User: I have an antibody Fv designed against translation initiation factor IF-1 1 from Aromatoleum aromaticum.

Target: MAKEELIEMSGMVVEVLPDSRFRVTLDNGHNLVAYSAGKMRKHHIRILCGDKVSLELSPYDLSKGRITFRHLEGRGPLGPQRRRR

Starting design: VH: EVQLVQSGAEVKKPGASVKVSCKASGYTLTDSNMHWVRQAPGQGLEWIGGIFPFADITKYRQKFQGRVTMTADTSTSTVYMELSSLRSEDTAVYYCARTEVWSPDGNYPKEMDVWGQGTLVTVSS VL: DVQVTQSPSSLSASVGDRVTITCRSSQSLSSLSLLNSLSWYLHKPGKAPQLLIYEASKRASGVPDRFSGSGSGTDFTLTISSLQPEDFATYYCMQRYNMLHTFGQGTKVEIK

Computed backbone of the complex, before any changes:
Amino acid sequence: MAKEELIEMSGMVVEVLPDSRFRVTLDNGHNLVAYSAGKMRKHHIRILCGDKVSLELSPYDLSKGRITFRHLEGRGPLGPQRRRR
Amino acid sequence: EVQLVQSGAEVKKPGASVKVSCKASGYTLTDSNMHWVRQAPGQGLEWIGGIFPFADITKYRQKFQGRVTMTADTSTSTVYMELSSLRSEDTAVYYCARTEVWSPDGNYPKEMDVWGQGTLVTVSS
Amino acid sequence: DVQVTQSPSSLSASVGDRVTITCRSSQSLSSLSLLNSLSWYLHKPGKAPQLLIYEASKRASGVPDRFSGSGSGTDFTLTISSLQPEDFATYYCMQRYNMLHTFGQGTKVEIK
Repeated sequence: MAKEELIEMSGMVVEVLPDSRFRVTLDNGHNLVAYSAGKMRKHHIRILCGDKVSLELSPYDLSKGRITFRHLEGRGPLGPQRRRR
Repeated sequence: EVQLVQSGAEVKKPGASVKVSCKASGYTLTDSNMHWVRQAPGQGLEWIGGIFPFADITKYRQKFQGRVTMTADTSTSTVYMELSSLRSEDTAVYYCARTEVWSPDGNYPKEMDVWGQGTLVTVSS
Repeated sequence: DVQVTQSPSSLSASVGDRVTITCRSSQSLSSLSLLNSLSWYLHKPGKAPQLLIYEASKRASGVPDRFSGSGSGTDFTLTISSLQPEDFATYYCMQRYNMLHTFGQGTKVEIK
């Protein structure tokens, strides 16, 4: 069976919702509600506000995404810190 | 109101190129995919390809690969289809059509729900 | 590539008749995401195509309830329960798969 093509994107979790759902702001500025992948739930990976995540999206429905990876290096929101130049 | 307005009819000679424009209004171009569909005389609808601007992906039907280029200009909300090495069998009405893939209310069909008026391209000697 | 075959290629019917058009996809659909990939369009000469049915069975906005769609797997049906004078047109099914979009060859519905 041929796989459906998926869009891989990154974003930051801004709200934890019931039923393993999460509100995510994508790096391109779009907001969506995403679900954690079954593999992540099976391995008890907790996703919290401020976590950076990787998602898979259908090219036909950008309003829902499937979180496939949680990045520990991006954990927690960075405060407003302006770069000095 | 959502609208797609296409450029006017074109007459071309074999071997030339044509570039058809499709100007979108009433929505944000990156919340949708844009497709090009043609109908040659006496034939059915034929999908040529599409642009998926959110992911910067362009996909073409194999028979057009190498002859078609689709681009988007978000600053003018306009999508273009350029077809090169024209042949007489490329004579057709060319339509742009959008597929909404995101909206604030989440109520959208994810199919080609808004179409341009069509652009007749005639390829003749 | 997916092939999509419609039947019949044309038909003649009277106002008030029940009309049924079928669409068969060469793609074996084995997931719920693929069940959402079939749509139906109406096309009249000189006008742009119009979306009628999406996700195999959902009516697009403004489409009369005499139009209905059904089916799953590889076999899909468009039904017009009571044909009206404005319904003579060519009807197309379309299936999307792997970001490719394939129209059936069309079914021309003519009023007797």

How does it sit on the target?

Expert: The predictions do not settle on a pose, so its contacts cannot be assigned. All structures and binding changes here are computed, with no measurement to confirm them. Numbering runs sequentially along each chain, and "the parent" means the best design so far.

User: What does VL leucine 35 to isoleucine do?

Expert: This CDR-L1 leucine has no known partner. Predicted affinity rises slightly, and the mutant becomes the parent. The side chain stays hydrophobic and branches closer to the backbone, but the pose remains too uncertain to explain the gain.

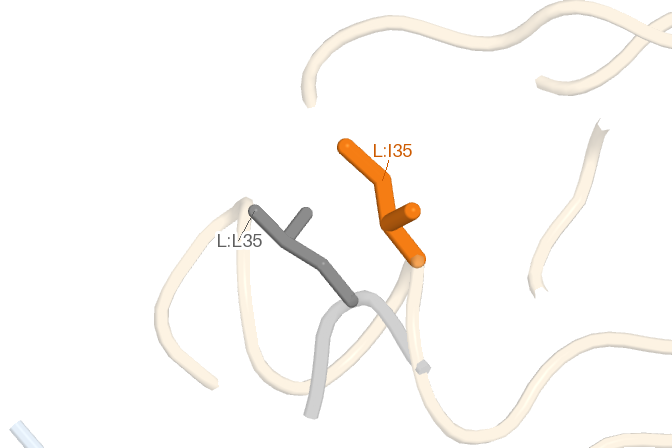
VL leucine 35 to isoleucine, with the old binder overlaid on the new pose: old side chain gray, new orange, and target residues blue, though none is near enough to appear here. Throughout, dashed lines are the polar contacts of just the one model drawn; the text follows the consensus of the predictions, so the two can differ.

User: And VL methionine 99 to arginine?

Expert: VL Met99 lies in CDR-L3, its contacts unresolved. The mutant ranks about level with the parent, which stays. Adding a positive charge here yields no dependable pose.

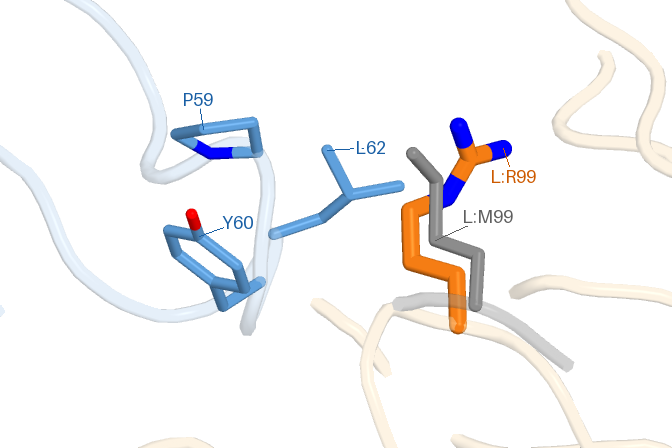
VL methionine 99 to arginine, with the old binder overlaid on the new pose beside target Pro59, Tyr60 and Leu62.

User: What about VH isoleucine 57 to alanine?

Expert: What this CDR-H2 residue touches is unknown. Trimming it to a methyl group is predicted to be harmless but brings no gain, so isoleucine stays. The placement on the target is still unclear.

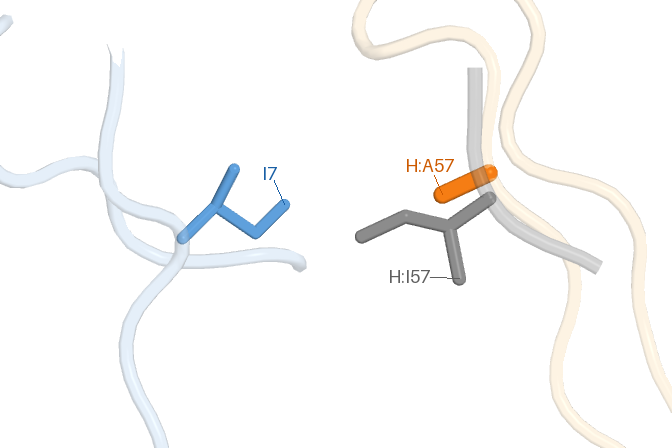
VH isoleucine 57 to alanine, with target Ile7.

User: Does VL methionine 99 to leucine change anything?

Expert: The methionine still has no assignable partner. Predicted affinity hardly moves, and the parent is kept. Exchanging a flexible hydrophobic side chain for a branched one leaves the pose unsettled.

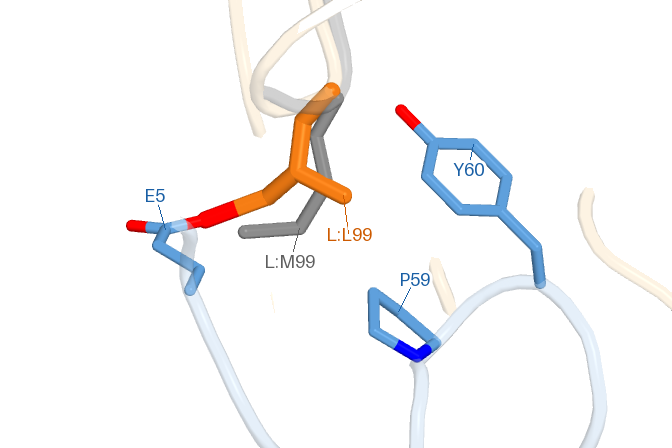
VL methionine 99 to leucine, with the old binder overlaid on the new pose beside target Glu5, Pro59 and Tyr60.

User: Suppose VH asparagine 33 to leucine comes with VL methionine 99 to tryptophan.

Expert: Neither residue, in CDR-H1 and CDR-L3 respectively, has reliable contacts. The pair ranks about the same as the parent and is dropped. No clear pose emerges, and this mutant alone cannot distinguish neutral mutations from ones that cancel.

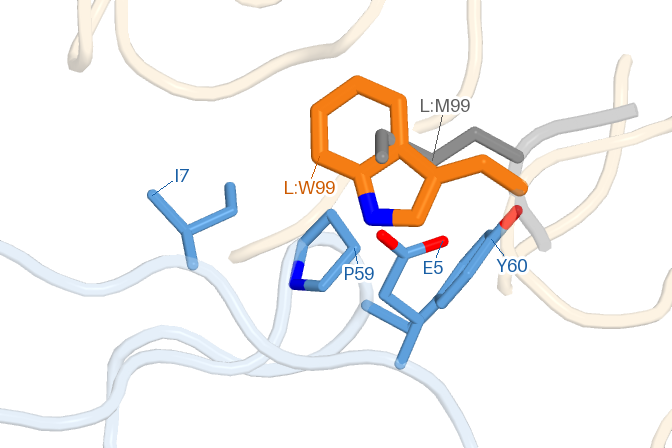
VL methionine 99 to tryptophan in the double mutant, with target Glu5, Ile7, Pro59 and Tyr60.

User: How does VL asparagine 98 to tyrosine fare?

Expert: This CDR-L3 asparagine cannot be placed against the target either. The mutation is predicted to weaken binding, so asparagine stays. A bulky ring may suit the loop less than a small amide, but without a trustworthy pose that is conjecture.

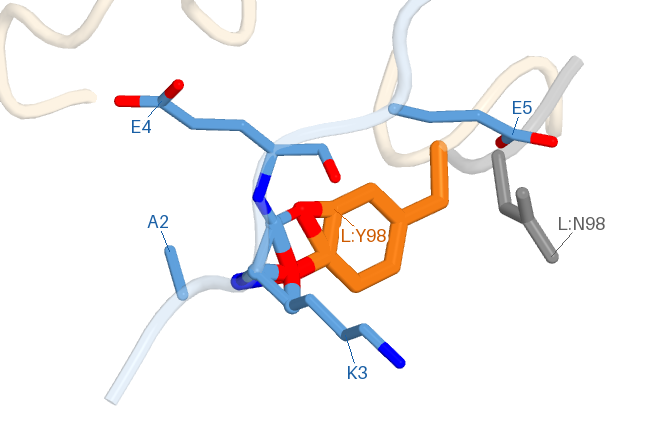
VL asparagine 98 to tyrosine, with target Ala2, Lys3, Glu4 and Glu5.

User: And VL methionine 99 to tryptophan by itself?

Expert: The methionine's contacts remain undefined. Predicted affinity is essentially unchanged, and the parent stands. The pose is still uncertain, but the comparison suggests that the earlier leucine at VH 33 is roughly neutral too.

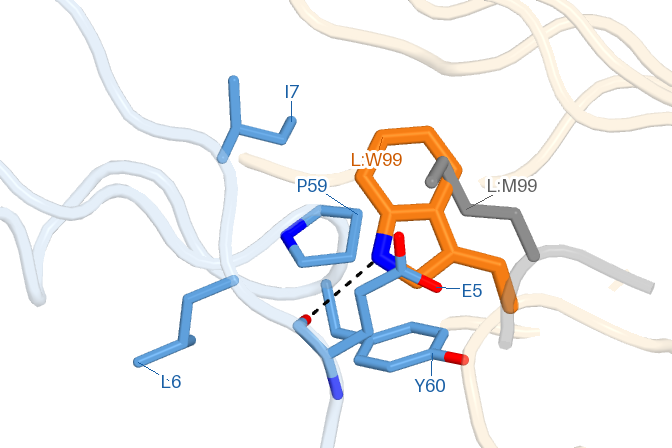
VL methionine 99 to tryptophan, with target Glu5, Leu6, Ile7, Pro59 and Tyr60.

User: What happens with VH glutamate 100 to leucine?

Expert: VH Glu100 is in CDR-H3, with no established partner. Predicted affinity increases, and this mutant is the new parent. A pose now emerges, in which the leucine only grazes target Tyr60. Removing the charge may help the loop settle in this particular background, since so faint a contact explains little.

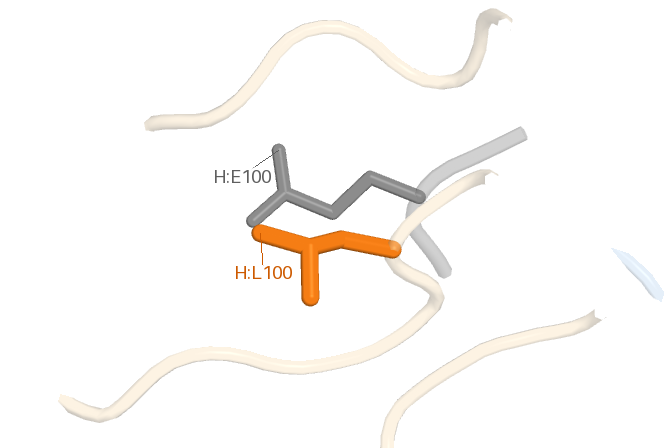
VH glutamate 100 to leucine, with no target residue close enough to show.

User: What of VL serine 33 to histidine?

Expert: This CDR-L1 serine makes no lasting contact with the target. The mutant ranks slightly higher and is carried forward. The histidine just brushes target Glu4, while VH Phe54 loses its packing on target Leu57, as does VH Trp102 on target Leu62. A longer polar side chain may suit the acidic neighbor, but the contacts do not clearly account for the gain.

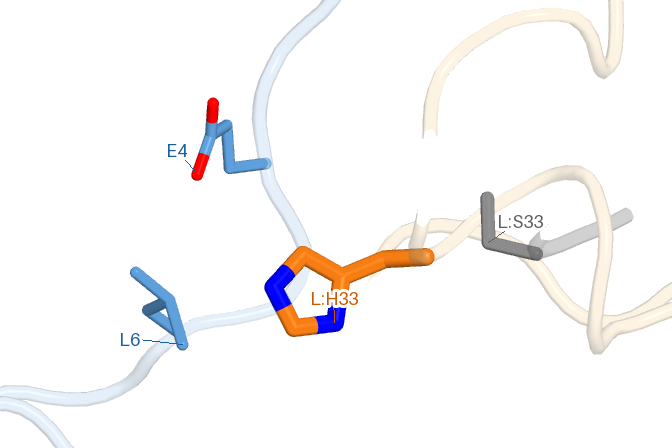
VL serine 33 to histidine, with target Glu4 and Leu6.

User: How about VL methionine 99 to glutamine?

Expert: In this parent the methionine rests against target Ile7 and Pro59, and its backbone hydrogen-bonds to target Tyr60. Predicted affinity falls slightly, so methionine stays.

Glutamine keeps the backbone bond and the Pro59 contact, but leaves Ile7 for target Glu5, packing against it and hydrogen-bonding through both side chain and backbone. VH Phe52 gains target Ile7 and Leu62, VH Phe54 gains target Leu26, and VH Tyr108 loses its hydrogen bond to target Asp61. The new bonds may not repay that loss and the cost of taking polar groups out of water.

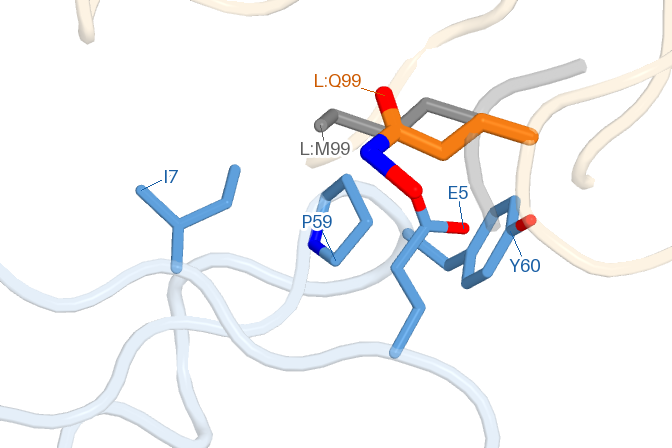
VL methionine 99 to glutamine, with target Glu5, Ile7, Pro59 and Tyr60.

User: Take VH phenylalanine 52 to leucine together with VH phenylalanine 54 to isoleucine.

Expert: Both are in CDR-H2. VH Phe52 lies against target Pro59, while VH Phe54 contacts target Ile7, His30 and Leu62 and hydrogen-bonds through its backbone to target Asn28. The pair is predicted to be slightly helpful, and both are kept.

VH Leu52 only skims target Ile7 and Pro59, and VH Ile54 sits against target Asn28, His30 and Leu62. VL Asn98 also gains a hydrogen bond to the backbone of target Glu5. Smaller hydrophobic side chains may let the Fv seat better on this largely nonpolar patch, though neither mutation can be credited alone.

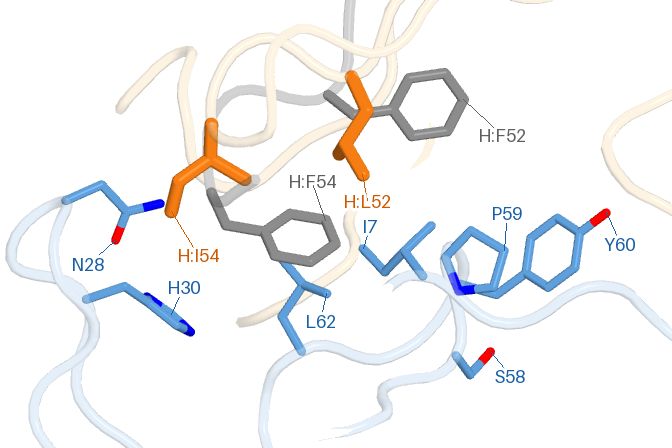
VH phenylalanine 52 to leucine and phenylalanine 54 to isoleucine, with target residues including Ile7, Asn28, His30, Pro59 and Leu62.

User: What does VH glutamate 111 to aspartate do?

Expert: This CDR-H3 glutamate has no persistent target contact. Predicted affinity holds about steady, and the parent is retained. The shorter aspartate does not engage the target either. VL Gln27 and Tyr97 pick up contacts with target Met1, while VL Leu29 and Tyr97 lose target Ala2 and VH Trp102 loses target His30, so the shifts may offset each other.

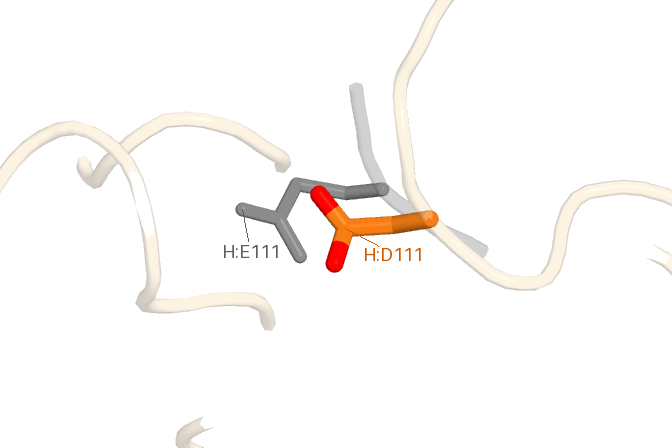
VH glutamate 111 to aspartate, with no target residue near enough to draw.

User: And VH isoleucine 54 to histidine with VL asparagine 98 to tyrosine?

Expert: VH Ile54 touches target Asn28, His30 and Leu62, and VL Asn98 lies against target Glu5, hydrogen-bonding to its backbone. Predicted affinity decreases sharply, and both mutations are discarded. The mutant has no reliable pose. Histidine may be too polar beside target Leu62, and tyrosine probably cannot reproduce the amide's bond. The tyrosine is also unfavorable alone in an earlier parent, but the histidine's share is unknown.

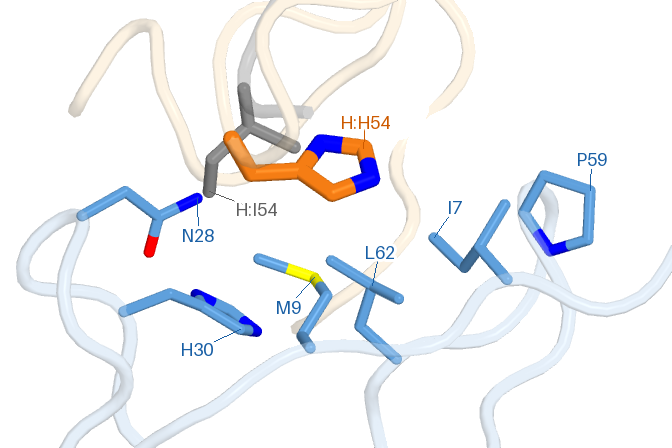
VH isoleucine 54 to histidine, with target Ile7, Met9, Asn28, His30, Pro59 and Leu62.

User: What about VH isoleucine 57 to phenylalanine with VH leucine 100 to glutamate?

Expert: VH Ile57 leans on target Ile7, and VH Leu100 scarcely reaches target Tyr60. The pair is predicted to strengthen binding and becomes the parent, restoring the original glutamate.

Each new residue keeps its predecessor's contact. Elsewhere VH Ile54 trades its packing on target Asn28 for target Leu32, VH Asp56 hydrogen-bonds to that Asn28, and framework VH Thr74 meets target His30. VH Trp102 loses target His30 and Ser63. The larger ring may reseat CDR-H2 against the target's strands, but the mutations are not separated. Leucine at VH 100 is evidently not needed to hold a pose in this background.

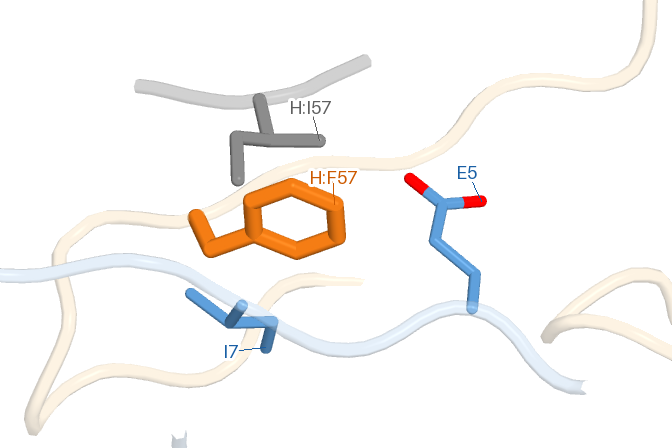
VH isoleucine 57 to phenylalanine, with target Glu5 and Ile7.

User: How does VH threonine 99 to isoleucine fare?

Expert: This CDR-H3 threonine has no consistent target partner. Predicted affinity rises slightly, and the mutation is kept. The isoleucine packs against target Tyr60, as VH Lys110 now does, while VH Leu52 settles on target Pro59 and VH Trp102 regains target Ser63. Isoleucine retains threonine's branching and probably offers the aromatic ring more nonpolar surface.

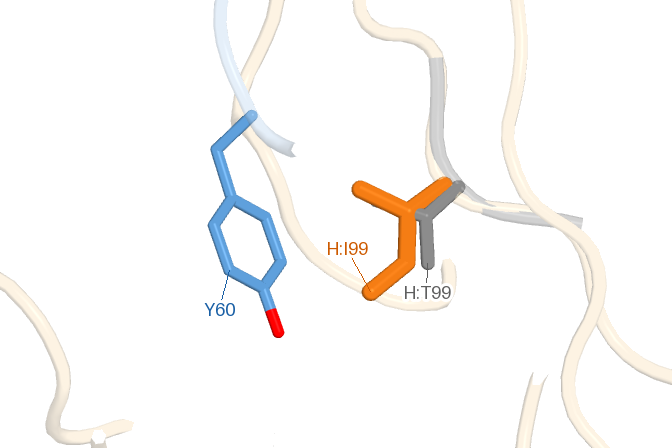
VH threonine 99 to isoleucine, with target Tyr60.

User: Which design is best overall?

Expert: That last mutant, which ranks far higher than the start, although its predicted interface is only moderately certain. It differs from the start by VH Leu52, Ile54, Phe57 and Ile99, and VL His33 and Ile35.

Final design: VH: EVQLVQSGAEVKKPGASVKVSCKASGYTLTDSNMHWVRQAPGQGLEWIGGILPIADFTKYRQKFQGRVTMTADTSTSTVYMELSSLRSEDTAVYYCARIEVWSPDGNYPKEMDVWGQGTLVTVSS VL: DVQVTQSPSSLSASVGDRVTITCRSSQSLSSLHLINSLSWYLHKPGKAPQLLIYEASKRASGVPDRFSGSGSGTDFTLTISSLQPEDFATYYCMQRYNMLHTFGQGTKVEIK

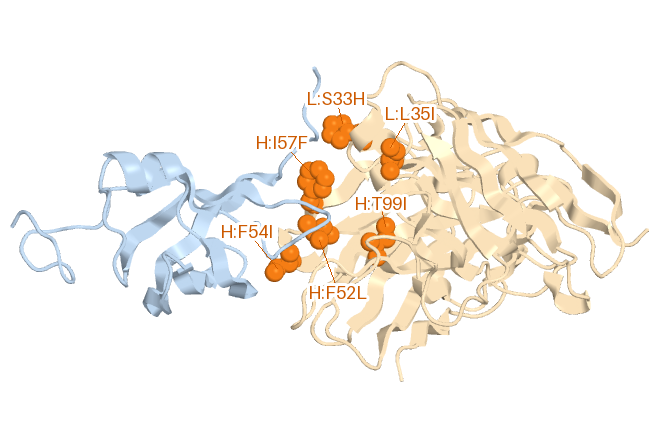
The final complex, with the target pale blue, the binder pale orange and side chains that differ from the start as orange spheres.

User: So what does this target want from a binder?

Expert: The predictions favor enclosing the target loop from Pro59 to Ser63 with nonpolar surface and well-placed polar groups. Target Tyr60 is surrounded by VH Ile99, Val101 and Lys110 and VL Arg96, Met99 and His101, the last also hydrogen-bonding to it. VH Val101 and Trp102 cover target Leu62. VH Asn33 hydrogen-bonds to the backbone of target Pro59, while target Asp61 takes a salt bridge from VH Lys110 and a hydrogen bond from VH Tyr108. Many of these roles rest on the modelled structure alone.

In CDR-H2 they favor hydrophobic side chains: medium aliphatic ones at VH 52, on target Pro59, and VH 54, on target His30, Leu32 and Leu62, plus an aromatic one at VH 57, on target Ile7. Each of these choices comes from a paired mutation. The target's acidic Glu4 and Glu5 suit polar partners, with a small amide at VL 98 and a salt bridge from VH Lys59 to Glu5.

The predictions argue against tyrosine at VL 98, especially alongside histidine at VH 54, and mildly against glutamine at VL 99, despite its extra hydrogen bonds.